The target is a MoaD/ThiS family protein from Caldilineaceae, a member of a group of small, ubiquitin-like sulfur carriers. The sequence used may represent one domain of the protein.

Target sequence: MQIPVRLSAALAQISGTPRLQVTVSDGATVADVIEALTALHPDLASRLQRAVPMVAGRHAAPGDRVNDGEEVAFLLPVAGGAR

The site is largely helical. It includes the target's acidic D32 and E35, the small or nonpolar A31, I34, T38, P42 and A45, and the polar S46 and Q49, with loop residues P62 and G63 alongside. The binder is a nanobody, numbered sequentially along its chain and not by an antibody scheme.

Starting nanobody: QVQLVESGGGLVQAEGSLRLSCLVSGDIFSLAAVGWYRQAPGKQREFVARIYSIGYIKYADSVRGRFTISKDNSKKTLYLQMGSLQPEDTAVYYCRLRFVGVYWGQGTQVTVSS

All structures and binding effects described here come from computation, and none has been measured. In the starting model, the binder's CDR1 places L31 against the target's A45 and S46, and A33 against E35. CDR2 contributes Y52, I54 and Y56, which together cover the target's A31, D32, I34, E35, P62 and G63. From CDR3, F99 and V100 reach the target's P42, while the binder's S30 and S53 make backbone hydrogen bonds with the target's Q49. Each round alters the best design so far and is judged against it.

In round 1, Y52H leaves the nanobody a much weaker predicted binder. The original CDR2 tyrosine lies against the target's A31, D32 and E35 and hydrogen-bonds to D32. With histidine, the complex cannot be placed reliably, so there are no new contacts to compare. A smaller, more polar ring plausibly covers less of this surface and falls short of D32. Y52 stays.

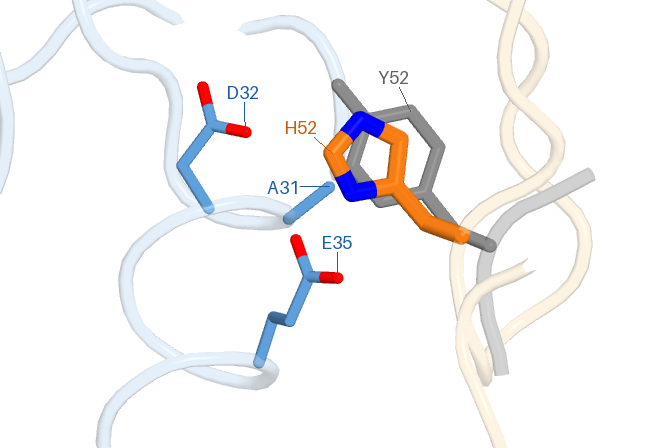
Y52H beside target residues A31, D32 and E35, with the old side chain in gray, the new one in orange and the target's residues in blue. Dashes in these pictures mark polar contacts in a single prediction; the text follows the consensus of the predictions, so the two can differ.

Round 2 combines L31D and R98L, and predicted recognition of the target is far poorer than in the best design so far. The binder's L31 rests on the target's A45 and S46, whereas R98, in CDR3, only grazes E35, A36 and A39. The variant yields no dependable binding geometry. One swap puts a charge where a nonpolar side chain packed, and the other removes a positive charge near an acidic helix. Either could be responsible, and neither is kept.

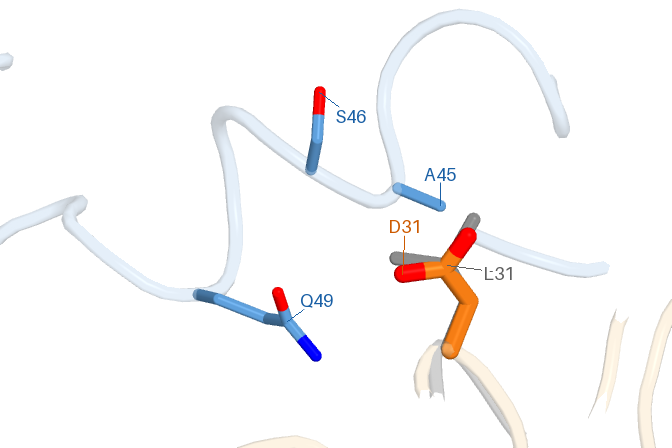
L31D near target residues A45, S46 and Q49, with the variant superposed on the earlier design's pose.

Round 3 tests Y52D, and the predicted verdict is much worse. The model again fails to settle on a bound arrangement. Aspartate gives up the ring and its hydroxyl and brings a negative charge toward the target's D32 and E35, so lost packing and repulsion probably compound each other. The swap is dropped.

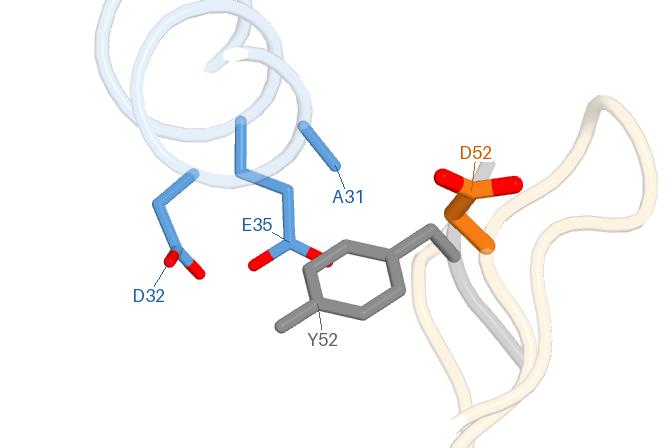
Y52D near target residues A31, D32 and E35, with the variant overlaid on the earlier design's pose.

With Y52W in round 4, affinity for the target is expected to fall sharply. Tryptophan is aromatic and can donate a hydrogen bond, yet it gives no trustworthy model of the complex. Its donor sits elsewhere on a bulkier ring, which suggests that the surface at the target's A31, D32 and E35 suits the particular shape of tyrosine. Y52 is retained.

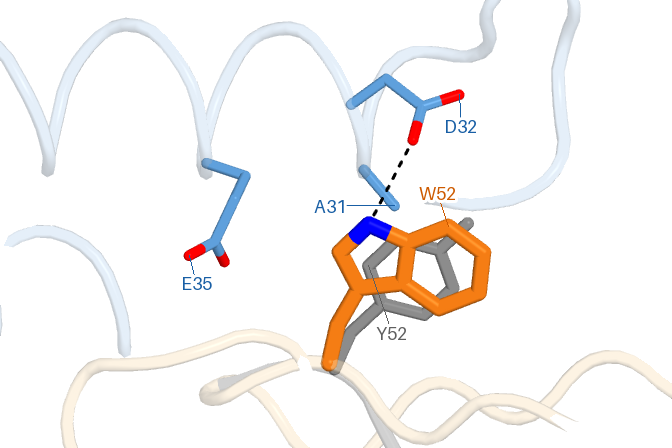
Y52W with target residues A31, D32 and E35.

After I28T and I54V in round 5, the modelled interface is plausibly more stable. Position 28, in CDR1, has no persistent contact with the target as either isoleucine or threonine. In CDR2, I54 packs against the target's A31, I34 and P62, and the shorter valine keeps I34 and P62 while letting go of A31. The contacts do not explain the gain, and it cannot be assigned to either swap alone. Both are carried forward.

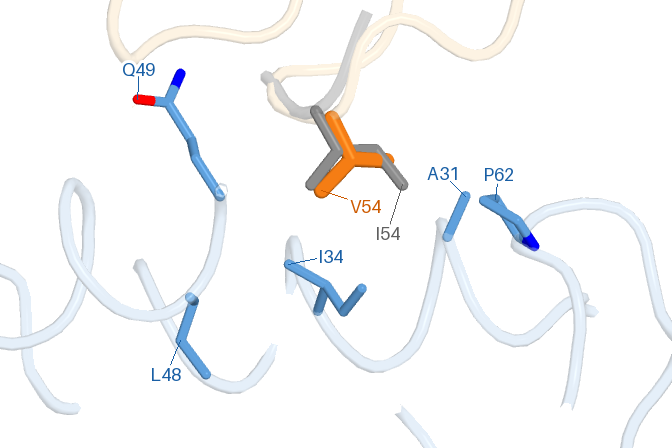
I54V among target residues A31, I34, L48, Q49 and P62.

Round 6 alters the binder by F99L, and its predicted grip on the target loosens. The CDR3 phenylalanine spans the target's T38, P42 and A45, but leucine reaches only T38. Both side chains are hydrophobic, so the likely difference is the breadth of the flat ring, which can lie across proline and alanine as well. F99 stays.

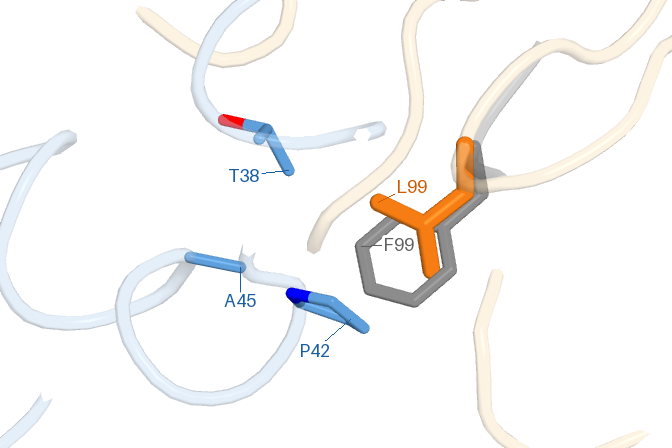
F99L facing target residues T38, P42 and A45.

In round 7, Y52F and R98E together leave a weaker predicted binder. Phenylalanine preserves the packing on the target's A31, D32 and E35 but cannot hydrogen-bond to D32. In the best design so far, the binder's R98 packs on the target's E35 and forms a salt bridge with it, whereas glutamate makes no lasting contact. The binder's S53 gains backbone and side-chain hydrogen bonds to E35, apparently without making up the difference. Both swaps remove a polar partner of the acidic patch, so their effects cannot be separated. Neither is adopted.

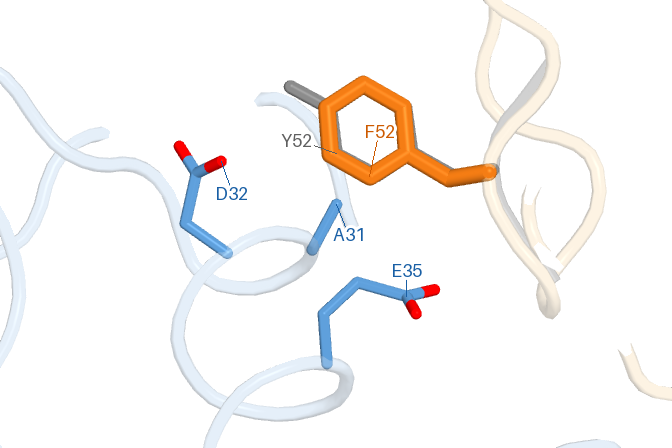
Y52F against target residues A31, D32 and E35.

In the L31M variant of round 8, computed recognition of the target is poorer than in the best design so far. Leucine touches the target's A45 and S46, while methionine holds only A45. The branched, compact leucine probably fits this spot better than a flexible, unbranched chain of similar hydrophobicity. L31 remains.

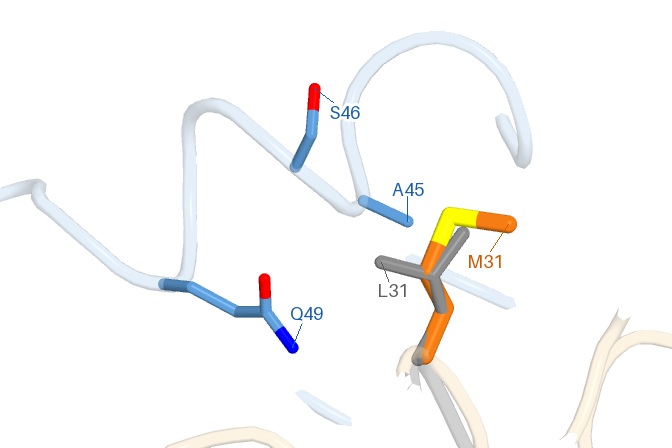
L31M next to target residues A45, S46 and Q49.

Round 9 pairs L31H with F99Y, and the prediction is far worse. Histidine still meets the target's A45 and S46. Tyrosine keeps the phenylalanine's contacts with T38, P42 and A45, and even adds a hydrogen bond to the P42 backbone. These contacts do not account for the loss. One possibility is that burying polar groups at either position costs more in lost hydration than the new bond returns. Both swaps are discarded.

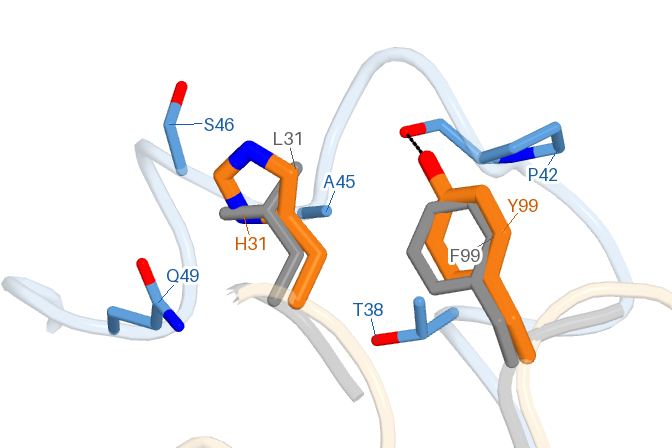
F99Y and L31H with target residues T38, P42, A45, S46 and Q49.

With S53Y in round 10, predicted affinity drops steeply. The CDR2 serine makes a backbone hydrogen bond with the target's Q49. Tyrosine instead packs on I34, T38, A45 and Q49 and hydrogen-bonds to the backbone of A45. Its neighbors in the binder lose out: S30 no longer bonds to the target's Q49, L31 leaves S46, and F99 leaves T38. The large ring seems to wedge into the middle of the interface and displace the contacts around it, so S53 is kept.

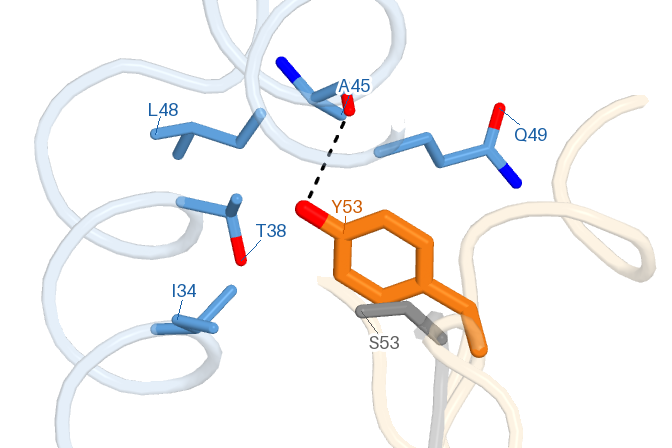
S53Y among target residues I34, T38, A45, L48 and Q49.

The modelled interface after V100D, in round 11, is plausibly more stable. This CDR3 position packs against the target's P42 as both valine and aspartate, and the carboxylate finds no new partner on the target. The reason for the gain is therefore unclear, although a partly exposed position might favor a polar side chain. D100 joins I28T and I54V in the best design so far.

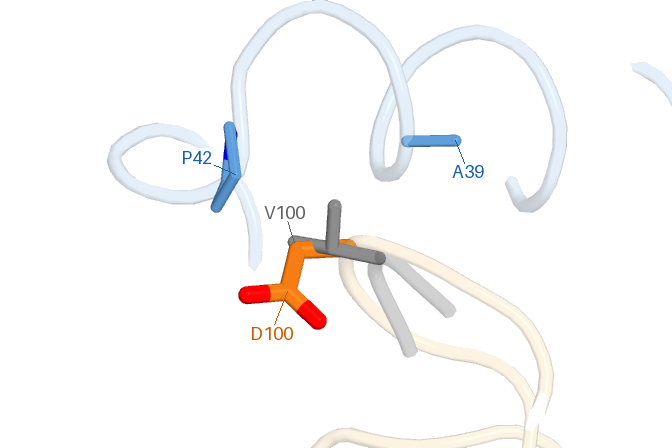
V100D near target residues A39 and P42.

Round 12 changes the binder by S53R, and its computed hold on the target is greatly loosened. In the best design so far, S53 makes backbone hydrogen bonds with the target's E35 and Q49 and also bonds to E35 through its hydroxyl. Arginine might seem a natural partner for that glutamate, but the variant has no reliable bound pose. As with tyrosine, the side chain is probably too large for the space. The serine stays.

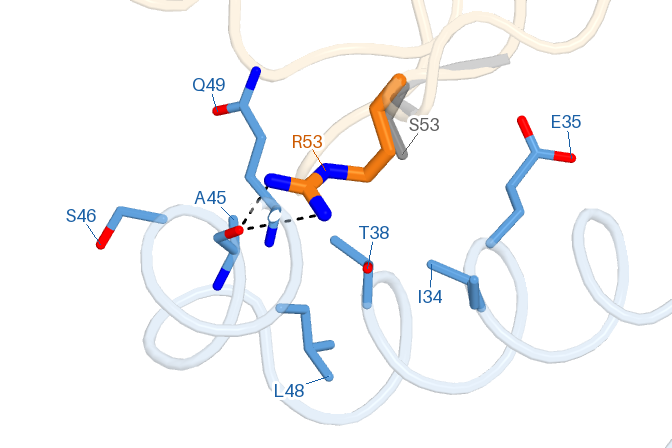
S53R with target residues I34, E35, T38, A45, S46, L48 and Q49.

In round 13, Y56R leaves the nanobody a far weaker binder by prediction. The CDR2 tyrosine covers the target's A31, P62 and G63. Arginine makes no sustained contact, and the binder docks in a different pose. Proline and glycine offer a shallow surface that suits a flat ring, and losing that ring may remove an anchor for the binder's orientation. Y56 is retained.

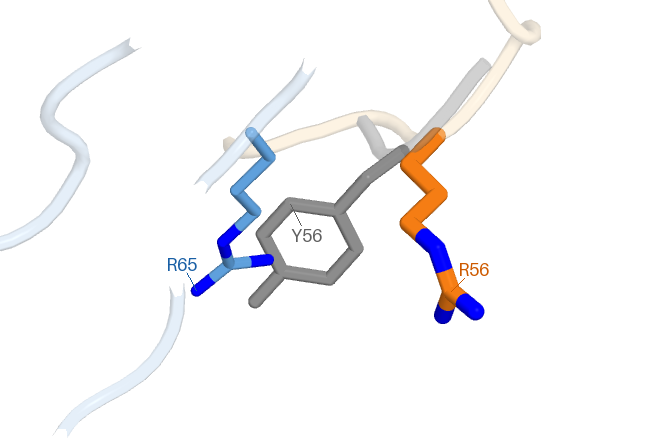
Y56R and target residue R65, with the old binder superposed on the new pose.

In the F99A variant of round 14, predicted recognition is much poorer than in the best design so far. A methyl group replaces the ring that bridged the target's T38, P42 and A45, and no convincing complex emerges. Together with the milder loss for leucine, this suggests that the patch needs broad nonpolar coverage. The swap is rejected.

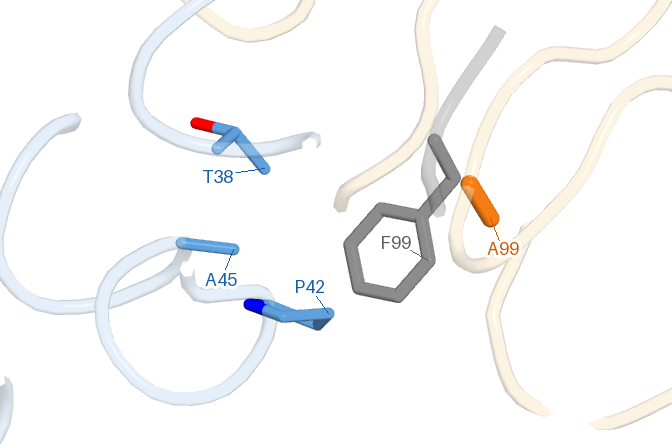
F99A opposite target residues T38, P42 and A45.

Round 15 brings R50Y and R98L, and the computed result is much worse. The binder's R50, in CDR2, only brushes the target's D32, and tyrosine there has no stable contact. At position 98, leucine packs on the target's E35 as arginine does. The contacts change little, but two positive charges disappear from beside an acidic patch, so weaker electrostatic attraction is a reasonable inference. The share of each swap is unknown, and both arginines are kept.

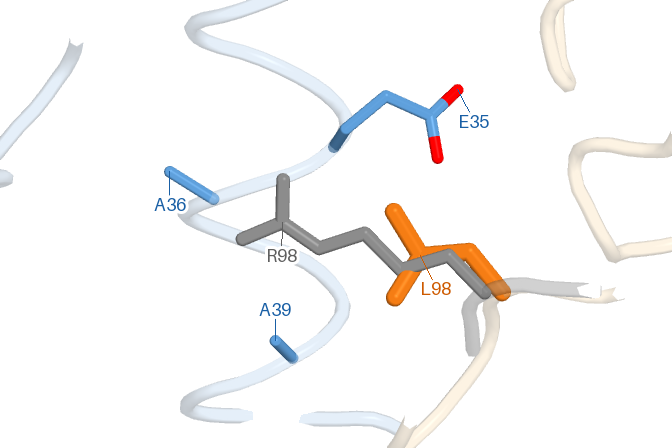
R98L near target residues E35, A36 and A39.

With S53D and Y56N in round 16, affinity is expected to decrease greatly. The binder loses the serine that bonds to the target's E35 and Q49, along with the ring over A31, P62 and G63, and the model finds no secure placement. Aspartate could repel E35, and asparagine is probably too small and polar to stand in for tyrosine. The pair does not show which matters more, and neither is carried forward.

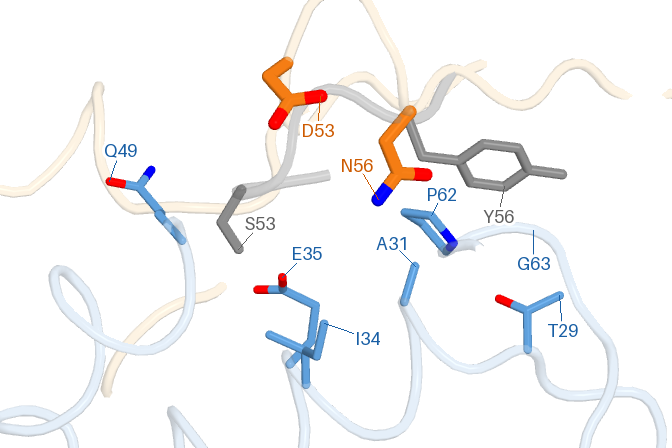
Y56N and S53D with target residues T29, A31, I34, E35, Q49, P62 and G63, the variant being overlaid on the earlier design's pose.

After A33S in round 17, the predicted interface is plausibly more stable. The CDR1 alanine simply packs against the target's E35. Serine keeps that contact and adds a hydrogen bond to it. The hydroxyl likely helps by giving the carboxylate a partner while adding very little bulk. The swap is kept.

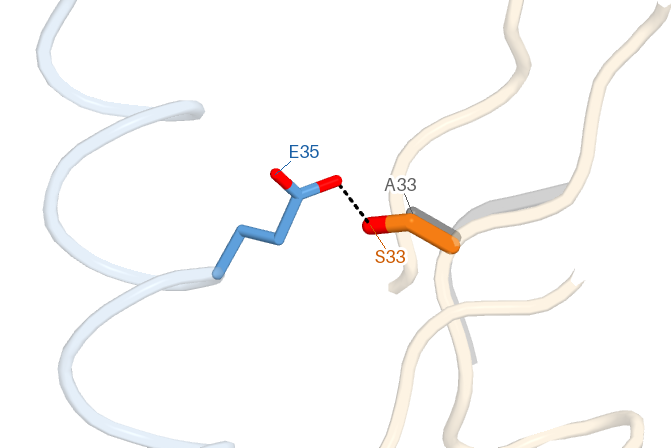
A33S beside target residue E35.

The best design overall carries I28T, A33S, I54V and V100D. It is predicted to bind far better than the starting nanobody, and its interface is modelled with confidence. In that model, the binder's R50 and R98 form salt bridges with the target's D32 and E35, respectively.

Final nanobody: QVQLVESGGGLVQAEGSLRLSCLVSGDTFSLASVGWYRQAPGKQREFVARIYSVGYIKYADSVRGRFTISKDNSKKTLYLQMGSLQPEDTAVYYCRLRFDGVYWGQGTQVTVSS

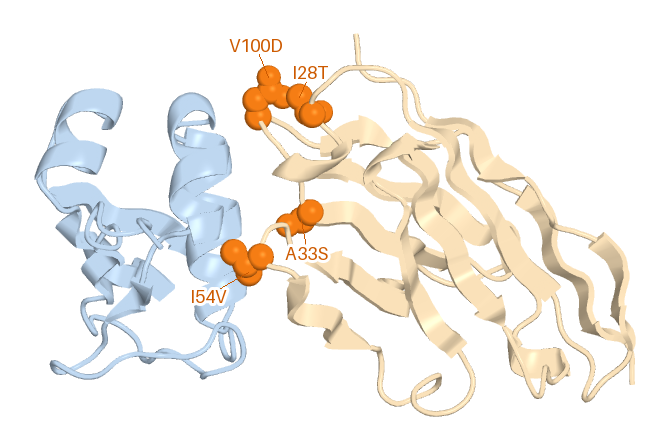
The whole final complex, with the target in pale blue, the binder in pale orange and the side chains that differ from the start as orange spheres.

The predictions favor a binder that meets the target's D32 and E35 with hydrogen-bond donors and positive charge. Tyrosine at binder position 52 supplies both packing and a bond to D32, and serine at 33 bonds to E35. Arginines at 50 and 98 complement the same patch, although they are tested only in paired swaps. On the less polar surfaces, the models prefer phenylalanine at 99 over the target's T38, P42 and A45, tyrosine at 56 over A31, P62 and G63, and leucine at 31 against A45 and S46. Position 53 is best left as a small serine, which preserves the backbone hydrogen bonds from binder residues 30 and 53 to the target's Q49. Valine at 54 with threonine at 28, and aspartate at 100, are also favored, for reasons the contacts do not reveal.

The predictions argue against bulk at position 53, against replacing the rings at 52, 56 or 99, and against removing positive charge or adding acids beside the target's D32 and E35. Extra contacts alone are a poor guide, particularly when a new side chain makes them at the expense of its neighbors.